# Designing an antibody Fv against a bacterial ACT domain-containing protein

The target, a bacterial ACT domain-containing protein or one domain of it: MEPIREVYVVLENKPGTAGQMFRVLKKKRISVYAVAMFIDFARLVVSDADKAVAALQEHGYQVESRTVLRVQLVNRAGALMEFTQKLGNAGINIDYLYGSLHEKEKKGTIIVEVDQPELAMKLFENDKLVESKQA

The starting antibody Fv: VH: QVQLVQSGAEVKKPGASVKVSCKAFGYTFTNYSIHWVRQAPGQGLEWVGWIQPGDGTKNYAQKFQGRVTMTRDTSISTAYMELSRLRSDDTAVYYCARPGQQGEGLGIWGQGTMVTVSS VL: DIQMTQSPSSVSASVGDRVTIACRASESIDDDLNWYQQRPGKAPQLLIYAASFLHSGVPSRFSGSGSGTDFTLTINSLQPEDFATYYCQQDYDLPYTFGGGTKLEIK

Predicted structure:
Amino acid sequence: MEPIREVYVVLENKPGTAGQMFRVLKKKRISVYAVAMFIDFARLVVSDADKAVAALQEHGYQVESRTVLRVQLVNRAGALMEFTQKLGNAGINIDYLYGSLHEKEKKGTIIVEVDQPELAMKLFENDKLVESKQA
Amino acid sequence: QVQLVQSGAEVKKPGASVKVSCKAFGYTFTNYSIHWVRQAPGQGLEWVGWIQPGDGTKNYAQKFQGRVTMTRDTSISTAYMELSRLRSDDTAVYYCARPGQQGEGLGIWGQGTMVTVSS
Amino acid sequence: DIQMTQSPSSVSASVGDRVTIACRASESIDDDLNWYQQRPGKAPQLLIYAASFLHSGVPSRFSGSGSGTDFTLTINSLQPEDFATYYCQQDYDLPYTFGGGTKLEIK
Repeated sequence: MEPIREVYVVLENKPGTAGQMFRVLKKKRISVYAVAMFIDFARLVVSDADKAVAALQEHGYQVESRTVLRVQLVNRAGALMEFTQKLGNAGINIDYLYGSLHEKEKKGTIIVEVDQPELAMKLFENDKLVESKQA
Repeated sequence: QVQLVQSGAEVKKPGASVKVSCKAFGYTFTNYSIHWVRQAPGQGLEWVGWIQPGDGTKNYAQKFQGRVTMTRDTSISTAYMELSRLRSDDTAVYYCARPGQQGEGLGIWGQGTMVTVSS
Repeated sequence: DIQMTQSPSSVSASVGDRVTIACRASESIDDDLNWYQQRPGKAPQLLIYAASFLHSGVPSRFSGSGSGTDFTLTINSLQPEDFATYYCQQDYDLPYTFGGGTKLEIK
């Protein structure tokens, strides 16, 4: 698992605001790797967080960024339960988690915000459940 | 009602500075960028720059770099544009504006502030 | 900087006429083109954003089209309040730039 930048975007609940947000990112050649979108905000993992923040602010969006954890989780039955249970047993709170695990993929990408990110990274340093940087 | 209200007309001599205010009403000030656009008498529109009131991020047209400063006071929902080392060709109406909705063009405009620079 | 060229610089027309105003960008701006109306002594007002979308409250007799470098504002069945100056503006890249304007006058 590794720390990455996540972009947080305040959205008005009106037709077209999300589409316009993605249009801004597209014209600046910013790829979107992960997205969680709700009624009044989106969370994005993108190819260039600083550029995304600047471009979205230019177009009237209120935008922030933060460091979250990106996790390459093995794709097998029970892996997500084991991952979240190990965090819980260590006293690490999950504020939110999103991503996907495809049936035919070896690994799934999970974005997670925890209250103790350094402890979480150390906890999984040698764990086969989670891909290390040395892939 | 959403609106932007600007400070009154200014008369300045060359070399002086002017600071124009733009007070926001009827919306969350930090949710939208404030743009500054000027128009010389009988002329077209010229973009000066923008500021995001939420974090103070700003960008100026290169023509104004070193002479313009954009600031804001979020406690009174007010944006400011200061232009220094004024010249006679800085004589213009200065507008503040914001996007109409997120991702739209400039849909909400102040009434304009006439700045006259004369010797 | 992206140059925006409007044509014509002025046009005379009558109430009820159809008028077309052109705007050309010096390089592709995709659909990132806005149209503004400015009446004498007033601030500009947004008509069209993203080349073809009407801003809230704008009458349906206004329409925009185009993409890339060539854009058009069309006013169907002119009304007395439509006699004003019209500006195109790109928001594709900084600095934002405006066309020189098209003055629409009563014939």

The site spans helix residues of the target, including Gln20, Arg23, Lys26, Lys27, Lys28, Gln57, Glu58 and His59. It also takes in Val10 on a strand and loop residues such as Glu12, Lys14, Gly60, Tyr61 and Gln62.

All structures and binding outcomes here are computed predictions, and none comes from an experiment. Binder residues are marked VH or VL and numbered sequentially along each chain, without an antibody numbering scheme. Unmarked residues are the target's. Each mutant is made from and compared with the working design, the best one so far.

## The heavy-chain loops and the light-chain face

Problem: VH Gln52, in CDR-H2, only grazes Tyr61 and Gln62. What comes of changing VH glutamine 52 to threonine?

Solution: Predicted binding is reduced, and the edit is dropped. The model cannot place the mutant reliably. A shorter, branched side chain may reach the target's loop less well.

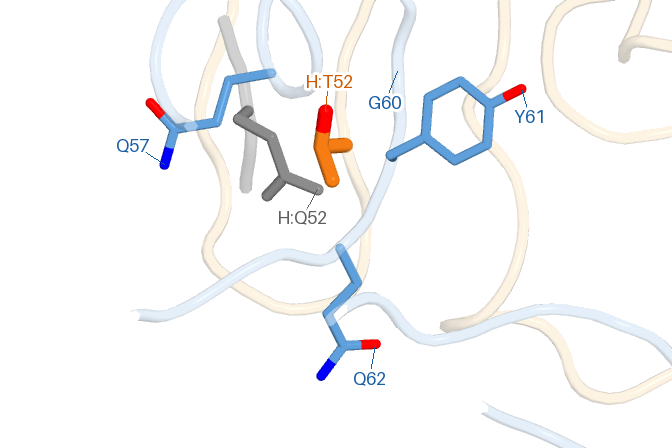
VH glutamine 52 to threonine near Gln57, Tyr61 and Gln62, with the old side chain gray, the new one orange and target residues blue. Only one of the repeated predictions is pictured each time, with dashes for its possible hydrogen bonds; only those that persist from model to model count as bonds in the text.

Problem: VL Asp32 in CDR-L1 forms salt bridges with Arg23 and Lys27, while VL Tyr96 in CDR-L3 rests against Glu58. How does a mutant fare with VL aspartate 32 to leucine and VL tyrosine 96 to tryptophan?

Solution: It underperforms in silico and is set aside, with no dependable pose. Leucine cannot pair with positive charges, and tryptophan may be too bulky, but either edit could be responsible.

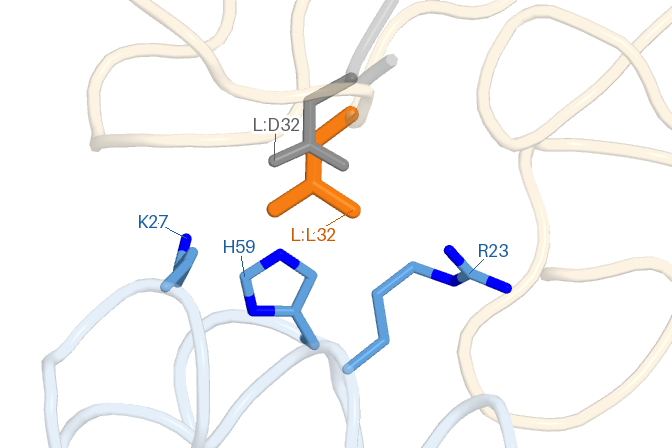
VL aspartate 32 to leucine, with Arg23, Lys27 and His59.

Problem: The framework residue VL Tyr49 lightly brushes Gln20. What is the effect of VL tyrosine 49 to threonine?

Solution: Predicted affinity decreases, so tyrosine stays. The mutant's placement is uncertain, and so faint an original contact does not explain the loss.

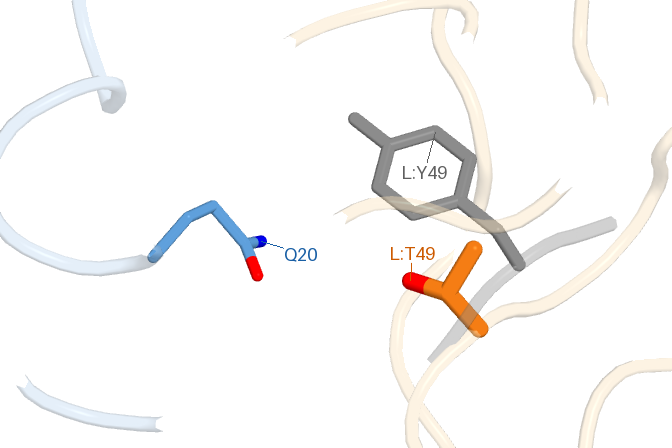
VL tyrosine 49 to threonine beside Gln20.

Problem: VH Ser33 in CDR-H1 just reaches Gly60, and VH Asp55 in CDR-H2 hydrogen-bonds to Gln57. What follows from VH serine 33 to arginine together with VH aspartate 55 to glutamate?

Solution: The pair is inferior by the score and is not kept. No convincing complex emerges. Arginine may crowd the target, or the longer glutamate may misalign the bond to Gln57.

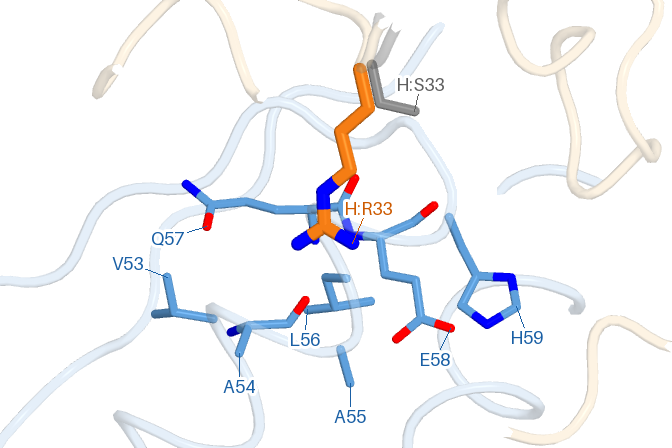
VH serine 33 to arginine, laid onto the earlier design's pose, with the target stretch from Val53 to His59.

Problem: VL Tyr92 in CDR-L3 lies against Lys27. What does VL tyrosine 92 to glycine do?

Solution: Predicted binding is essentially unchanged, and the working design keeps tyrosine. The glycine backbone hydrogen-bonds to Lys28, which may offset the loss of the ring's packing.

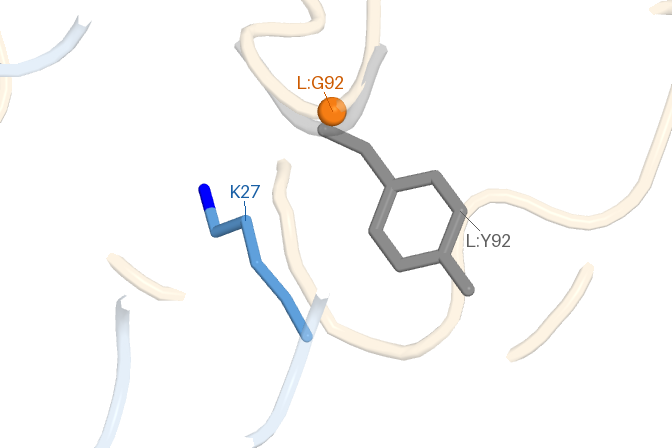
VL tyrosine 92 to glycine beside Lys27.

Problem: VH Tyr32 in CDR-H1 leans on Glu12 and hydrogen-bonds to it. How does VH tyrosine 32 to lysine compare?

Solution: By the model, this mutant is less likely to bind, and it is discarded. Its pose is unresolved. Lysine could in principle pair with glutamate, but a flexible chain probably replaces a rigid ring and its hydroxyl poorly.

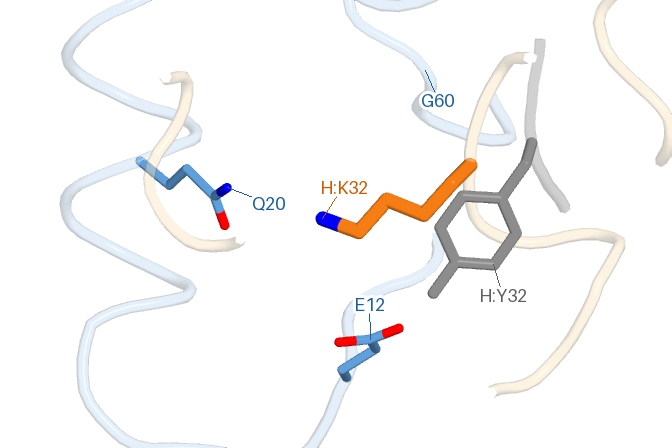
VH tyrosine 32 to lysine, with Glu12, Gln20 and Gly60.

Problem: In CDR-L3, VL Asp91 skims Lys27, Glu58 and His59, and VL Tyr96 sits against Glu58. What happens with VL aspartate 91 to isoleucine plus VL tyrosine 96 to isoleucine?

Solution: Predicted affinity decreases, and neither edit is retained. The model settles on no clear arrangement. Purely hydrophobic side chains may suit this charged patch badly, though the two effects cannot be separated.

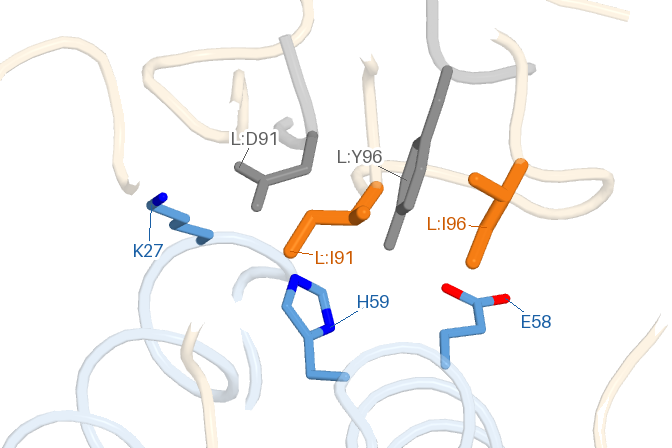
VL aspartate 91 to isoleucine and VL tyrosine 96 to isoleucine, with Lys27, Glu58 and His59.

Problem: VH Gln52 still makes only glancing contact with Tyr61 and Gln62. What comes of VH glutamine 52 to histidine?

Solution: This mutant outperforms the working design in silico and replaces it. VH His52 fits against Gln57, Tyr61 and Gln62 and hydrogen-bonds to the Tyr61 backbone. Elsewhere, VH Ser33 and VH His35 gain hydrogen bonds to the Glu58 backbone, and VL Asp91 gains a salt bridge with Lys27. A flat, polar ring probably fills this space better than glutamine or threonine, helping the other loops to settle.

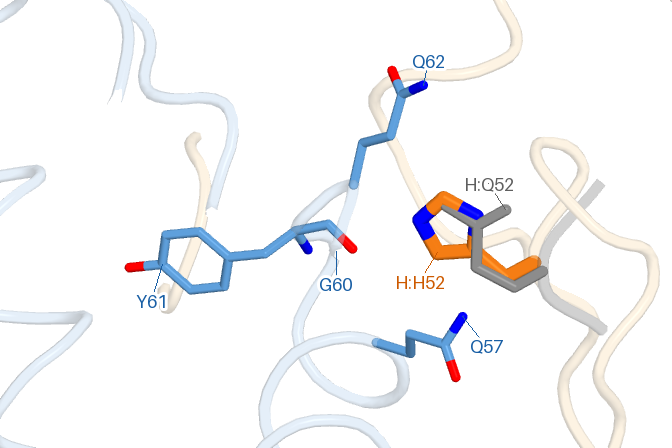
VH glutamine 52 to histidine, with Gln57, Gly60, Tyr61 and Gln62.

## Around Glu58, His59 and Lys27

Problem: VH Gly103 in CDR-H3 shares a backbone-to-backbone hydrogen bond with His59. What is the effect of VH glycine 103 to glutamate?

Solution: Predicted binding is sharply reduced, so glycine remains. The mutant has no trustworthy pose. Where the backbones approach so closely, there is probably little room for a side chain.

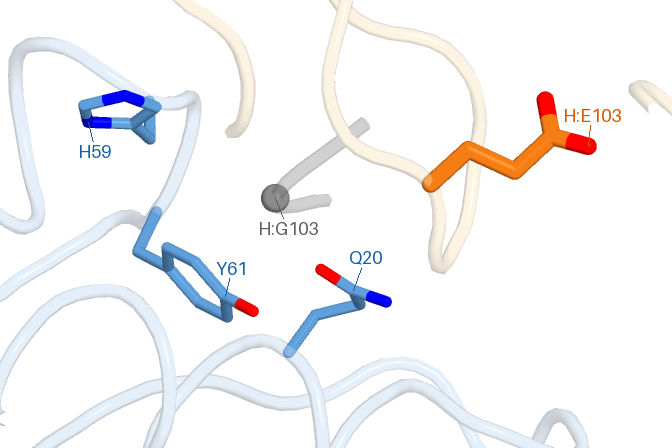
VH glycine 103 to glutamate, laid onto the earlier design's pose, with Gln20, His59 and Tyr61.

Problem: VH Ser33 now hydrogen-bonds to the backbone of Glu58 and Gly60. How does VH serine 33 to glutamine fare?

Solution: It is far inferior by the score and is dropped. New contacts cannot be assigned with confidence. Glutamine can also form hydrogen bonds, so its extra length is the likely trouble.

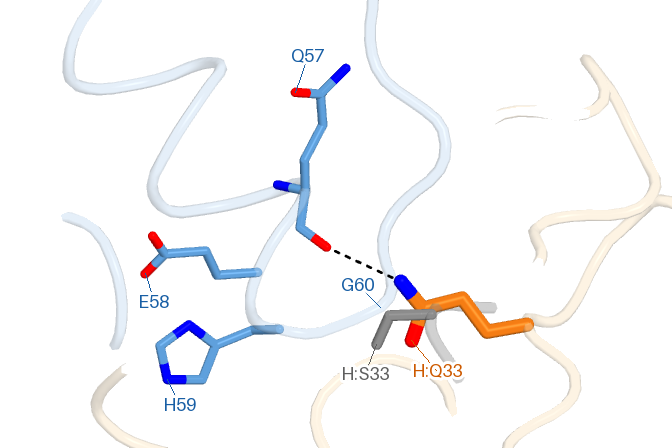
VH serine 33 to glutamine, with Gln57, Glu58, His59 and Gly60.

Problem: VH Ser33 holds those same backbone bonds, and VL Tyr49 now rests on Gln20. What about VH serine 33 to isoleucine with VL tyrosine 49 to histidine?

Solution: The mutant underperforms badly in silico, and both edits are left behind. It cannot be positioned reliably. Every larger residue tried at VH position 33 accompanies a loss, suggesting a tight space, but the VL edit may contribute too.

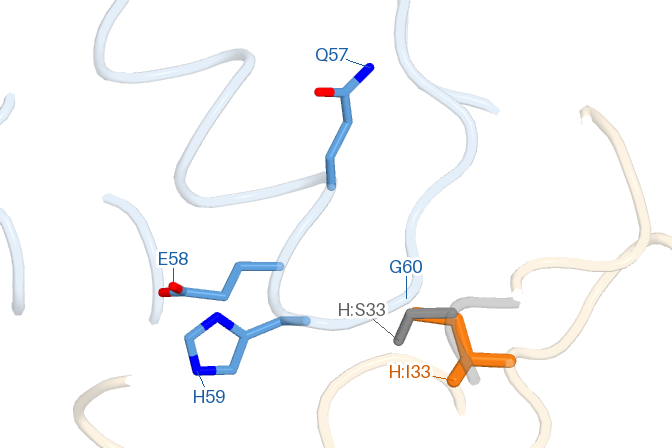
VH serine 33 to isoleucine, with the target stretch from Gln57 to Gly60.

Problem: VL Tyr96 now hydrogen-bonds to Glu58 as well as lying against it. What does VL tyrosine 96 to arginine do?

Solution: Predicted affinity decreases steeply, and tyrosine is kept. No credible binding geometry appears. Charge complementarity with Glu58 seems no substitute for the ring and hydroxyl, a reading consistent with the paired mutants that carry tryptophan or isoleucine here.

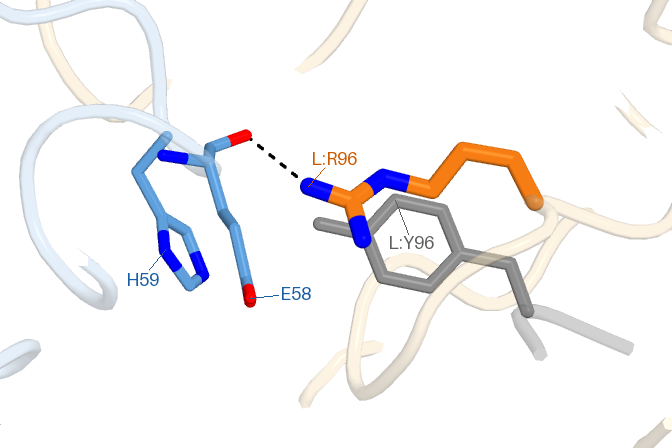
VL tyrosine 96 to arginine beside Glu58 and His59.

Problem: VH Gln102 in CDR-H3 hydrogen-bonds to the backbone of Val10 and Glu12. It also presses against Tyr61 and bonds to it through its own backbone. What follows from VH glutamine 102 to isoleucine?

Solution: The mutant is much less likely to bind, by the model, and is not carried forward. Its placement is unclear. Isoleucine lacks the side-chain amide that probably anchors this loop to the target's backbone.

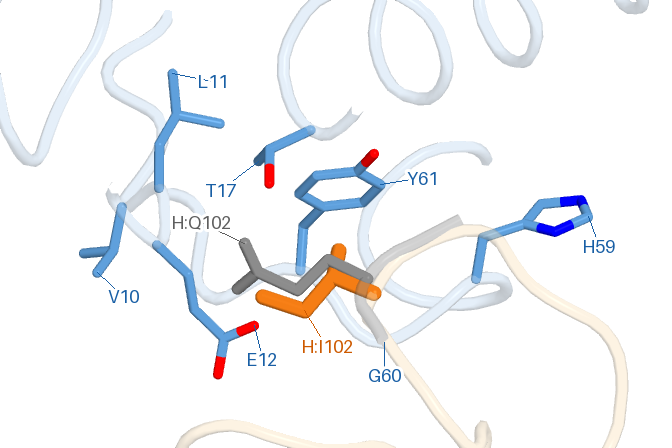
VH glutamine 102 to isoleucine, with Val10, Leu11, Glu12 and Tyr61.

Problem: VL Asp91 holds Lys27 through a salt bridge and a backbone hydrogen bond. How does VL aspartate 91 to threonine compare?

Solution: Predicted binding is greatly reduced, so aspartate stays. The model finds no firm pose. Threonine, like the earlier isoleucine, removes the negative charge, which suggests that the salt bridge matters.

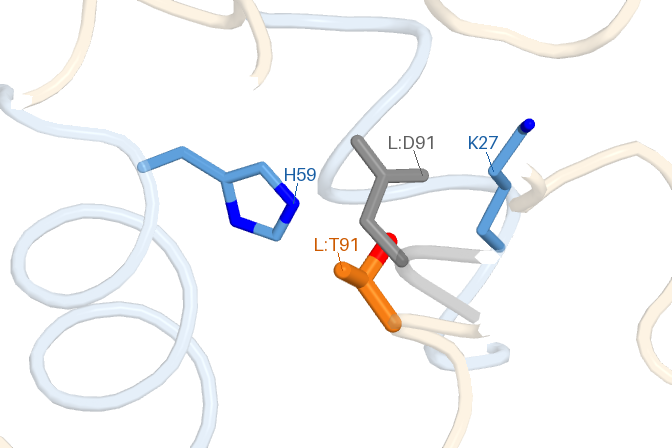
VL aspartate 91 to threonine beside Lys27 and His59.

Problem: VH Pro99 in CDR-H3 grazes His59 and Gly60, while VL Asp32 forms a salt bridge with Arg23 and lies against Lys27. What happens with VH proline 99 to glutamine and VL aspartate 32 to glutamate?

Solution: By the score, the pair is far inferior, and it is discarded. Its contacts remain uncertain. Losing proline may loosen CDR-H3, or the longer acid may fit Arg23 poorly, but neither edit is tested alone.

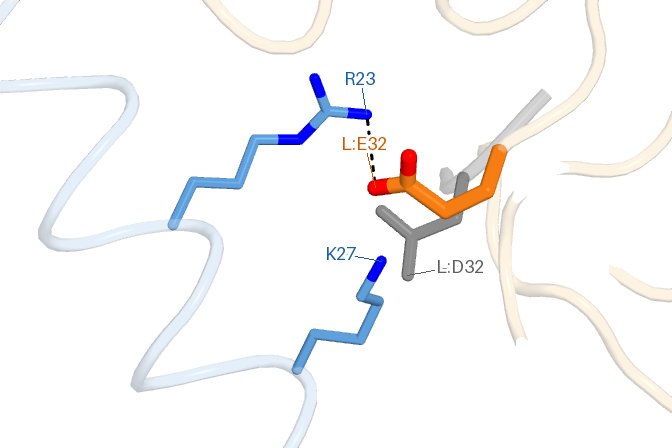
VL aspartate 32 to glutamate beside Arg23 and Lys27.

## The heavy chain near Val10, Gln57 and Gln62

Problem: VH Asn31 in CDR-H1 makes faint contact with Val10, Gly60, Tyr61 and Gln62. What is the effect of VH asparagine 31 to arginine?

Solution: Predicted affinity increases, and the edit joins VH His52 in the working design. VH Arg31 lies against Val10 and forms a backbone-to-backbone hydrogen bond with Gln62, while VH Tyr32 gains packing against Gly60. The arginine forms no salt bridge, so its reach may matter more than its charge.

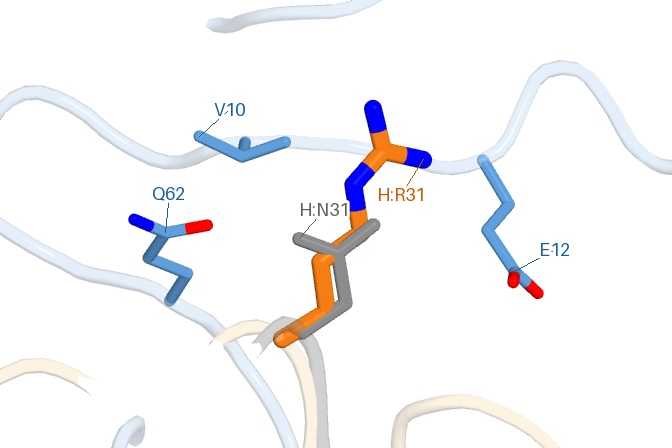
VH asparagine 31 to arginine, with Val10, Glu12 and Gln62.

Problem: VH His52 fits against Gln57, Tyr61 and Gln62 and bonds to the Tyr61 backbone, while VH Gln101 in CDR-H3 just brushes Lys14. What comes of VH histidine 52 to tyrosine with VH glutamine 101 to glycine?

Solution: Predicted binding is improved, and both edits are kept. VH Tyr52 rests on Gln57, and VH Gly101 lightly touches His59. VH Ser33 gains packing against Glu58, as does VH Pro99 against His59 and Gly60. However, VH Arg31 loses its Val10 contact and its backbone bond to Gln62, and VH Tyr32 stops packing against Glu12. The ring, a more flexible CDR-H3 or both may seat the Fv closer to the stretch from Glu58 to Gly60, so neither edit can be credited alone.

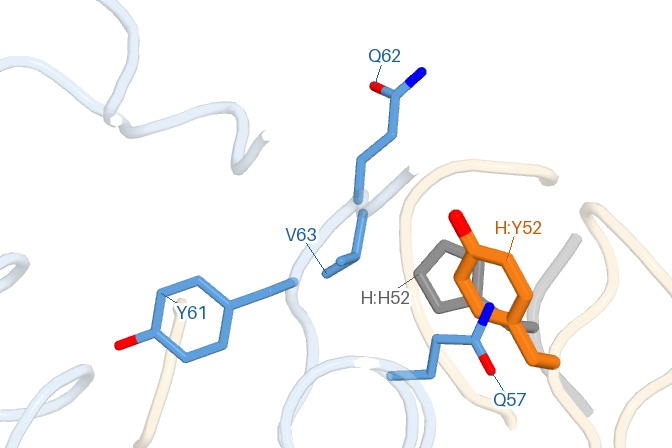
VH histidine 52 to tyrosine, with Gln57, Tyr61, Gln62 and Val63.

## The whole interface

The best design overall: VH: QVQLVQSGAEVKKPGASVKVSCKAFGYTFTRYSIHWVRQAPGQGLEWVGWIYPGDGTKNYAQKFQGRVTMTRDTSISTAYMELSRLRSDDTAVYYCARPGGQGEGLGIWGQGTMVTVSS VL: DIQMTQSPSSVSASVGDRVTIACRASESIDDDLNWYQQRPGKAPQLLIYAASFLHSGVPSRFSGSGSGTDFTLTINSLQPEDFATYYCQQDYDLPYTFGGGTKLEIK

It differs from the start by VH asparagine 31 to arginine, VH glutamine 52 to tyrosine and VH glutamine 101 to glycine. It far outperforms the start in silico, although its interface is predicted with only moderate confidence.

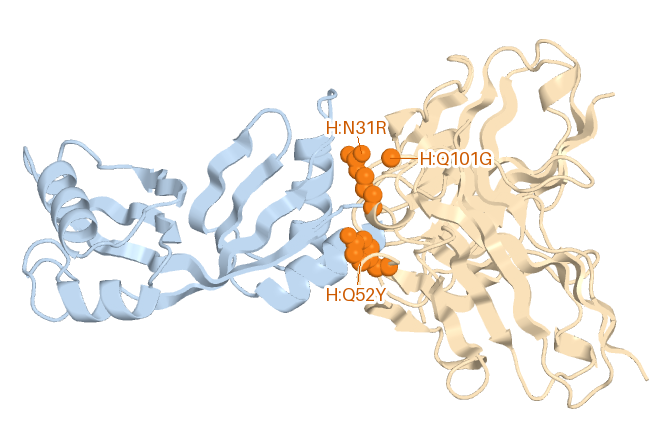
The whole final complex, with the target pale blue, the binder pale orange and the side chains that differ from the start as orange spheres.

The predictions favor a binder that closely follows the target from Gln57 to Gln62. That means small residues at VH Ser33 and VH Gly103, which bond to the target's backbone, with aromatic rings around them: VH Trp50, VL Tyr96 against Glu58, and histidine or tyrosine at VH position 52, the latter tested only alongside VH Gly101. Near Val10 and Glu12, they favor the amide of VH Gln102, the ring and hydroxyl of VH Tyr32, and arginine over asparagine at VH position 31.

The basic patch at Arg23 and Lys27 is best met, in the model, by acids. The evidence is direct for VL Asp91 and comes only from paired edits for VL Asp32. The nearby ring of VL Tyr92 appears dispensable, at least in the starting design.

The predictions disfavor added bulk at VH positions 33 and 103, removal of the VL Asp91 charge or the VH Gln102 amide, and shrinking VL Tyr49. They also disfavor trading a well-placed tyrosine for lysine or arginine, even beside a target glutamate.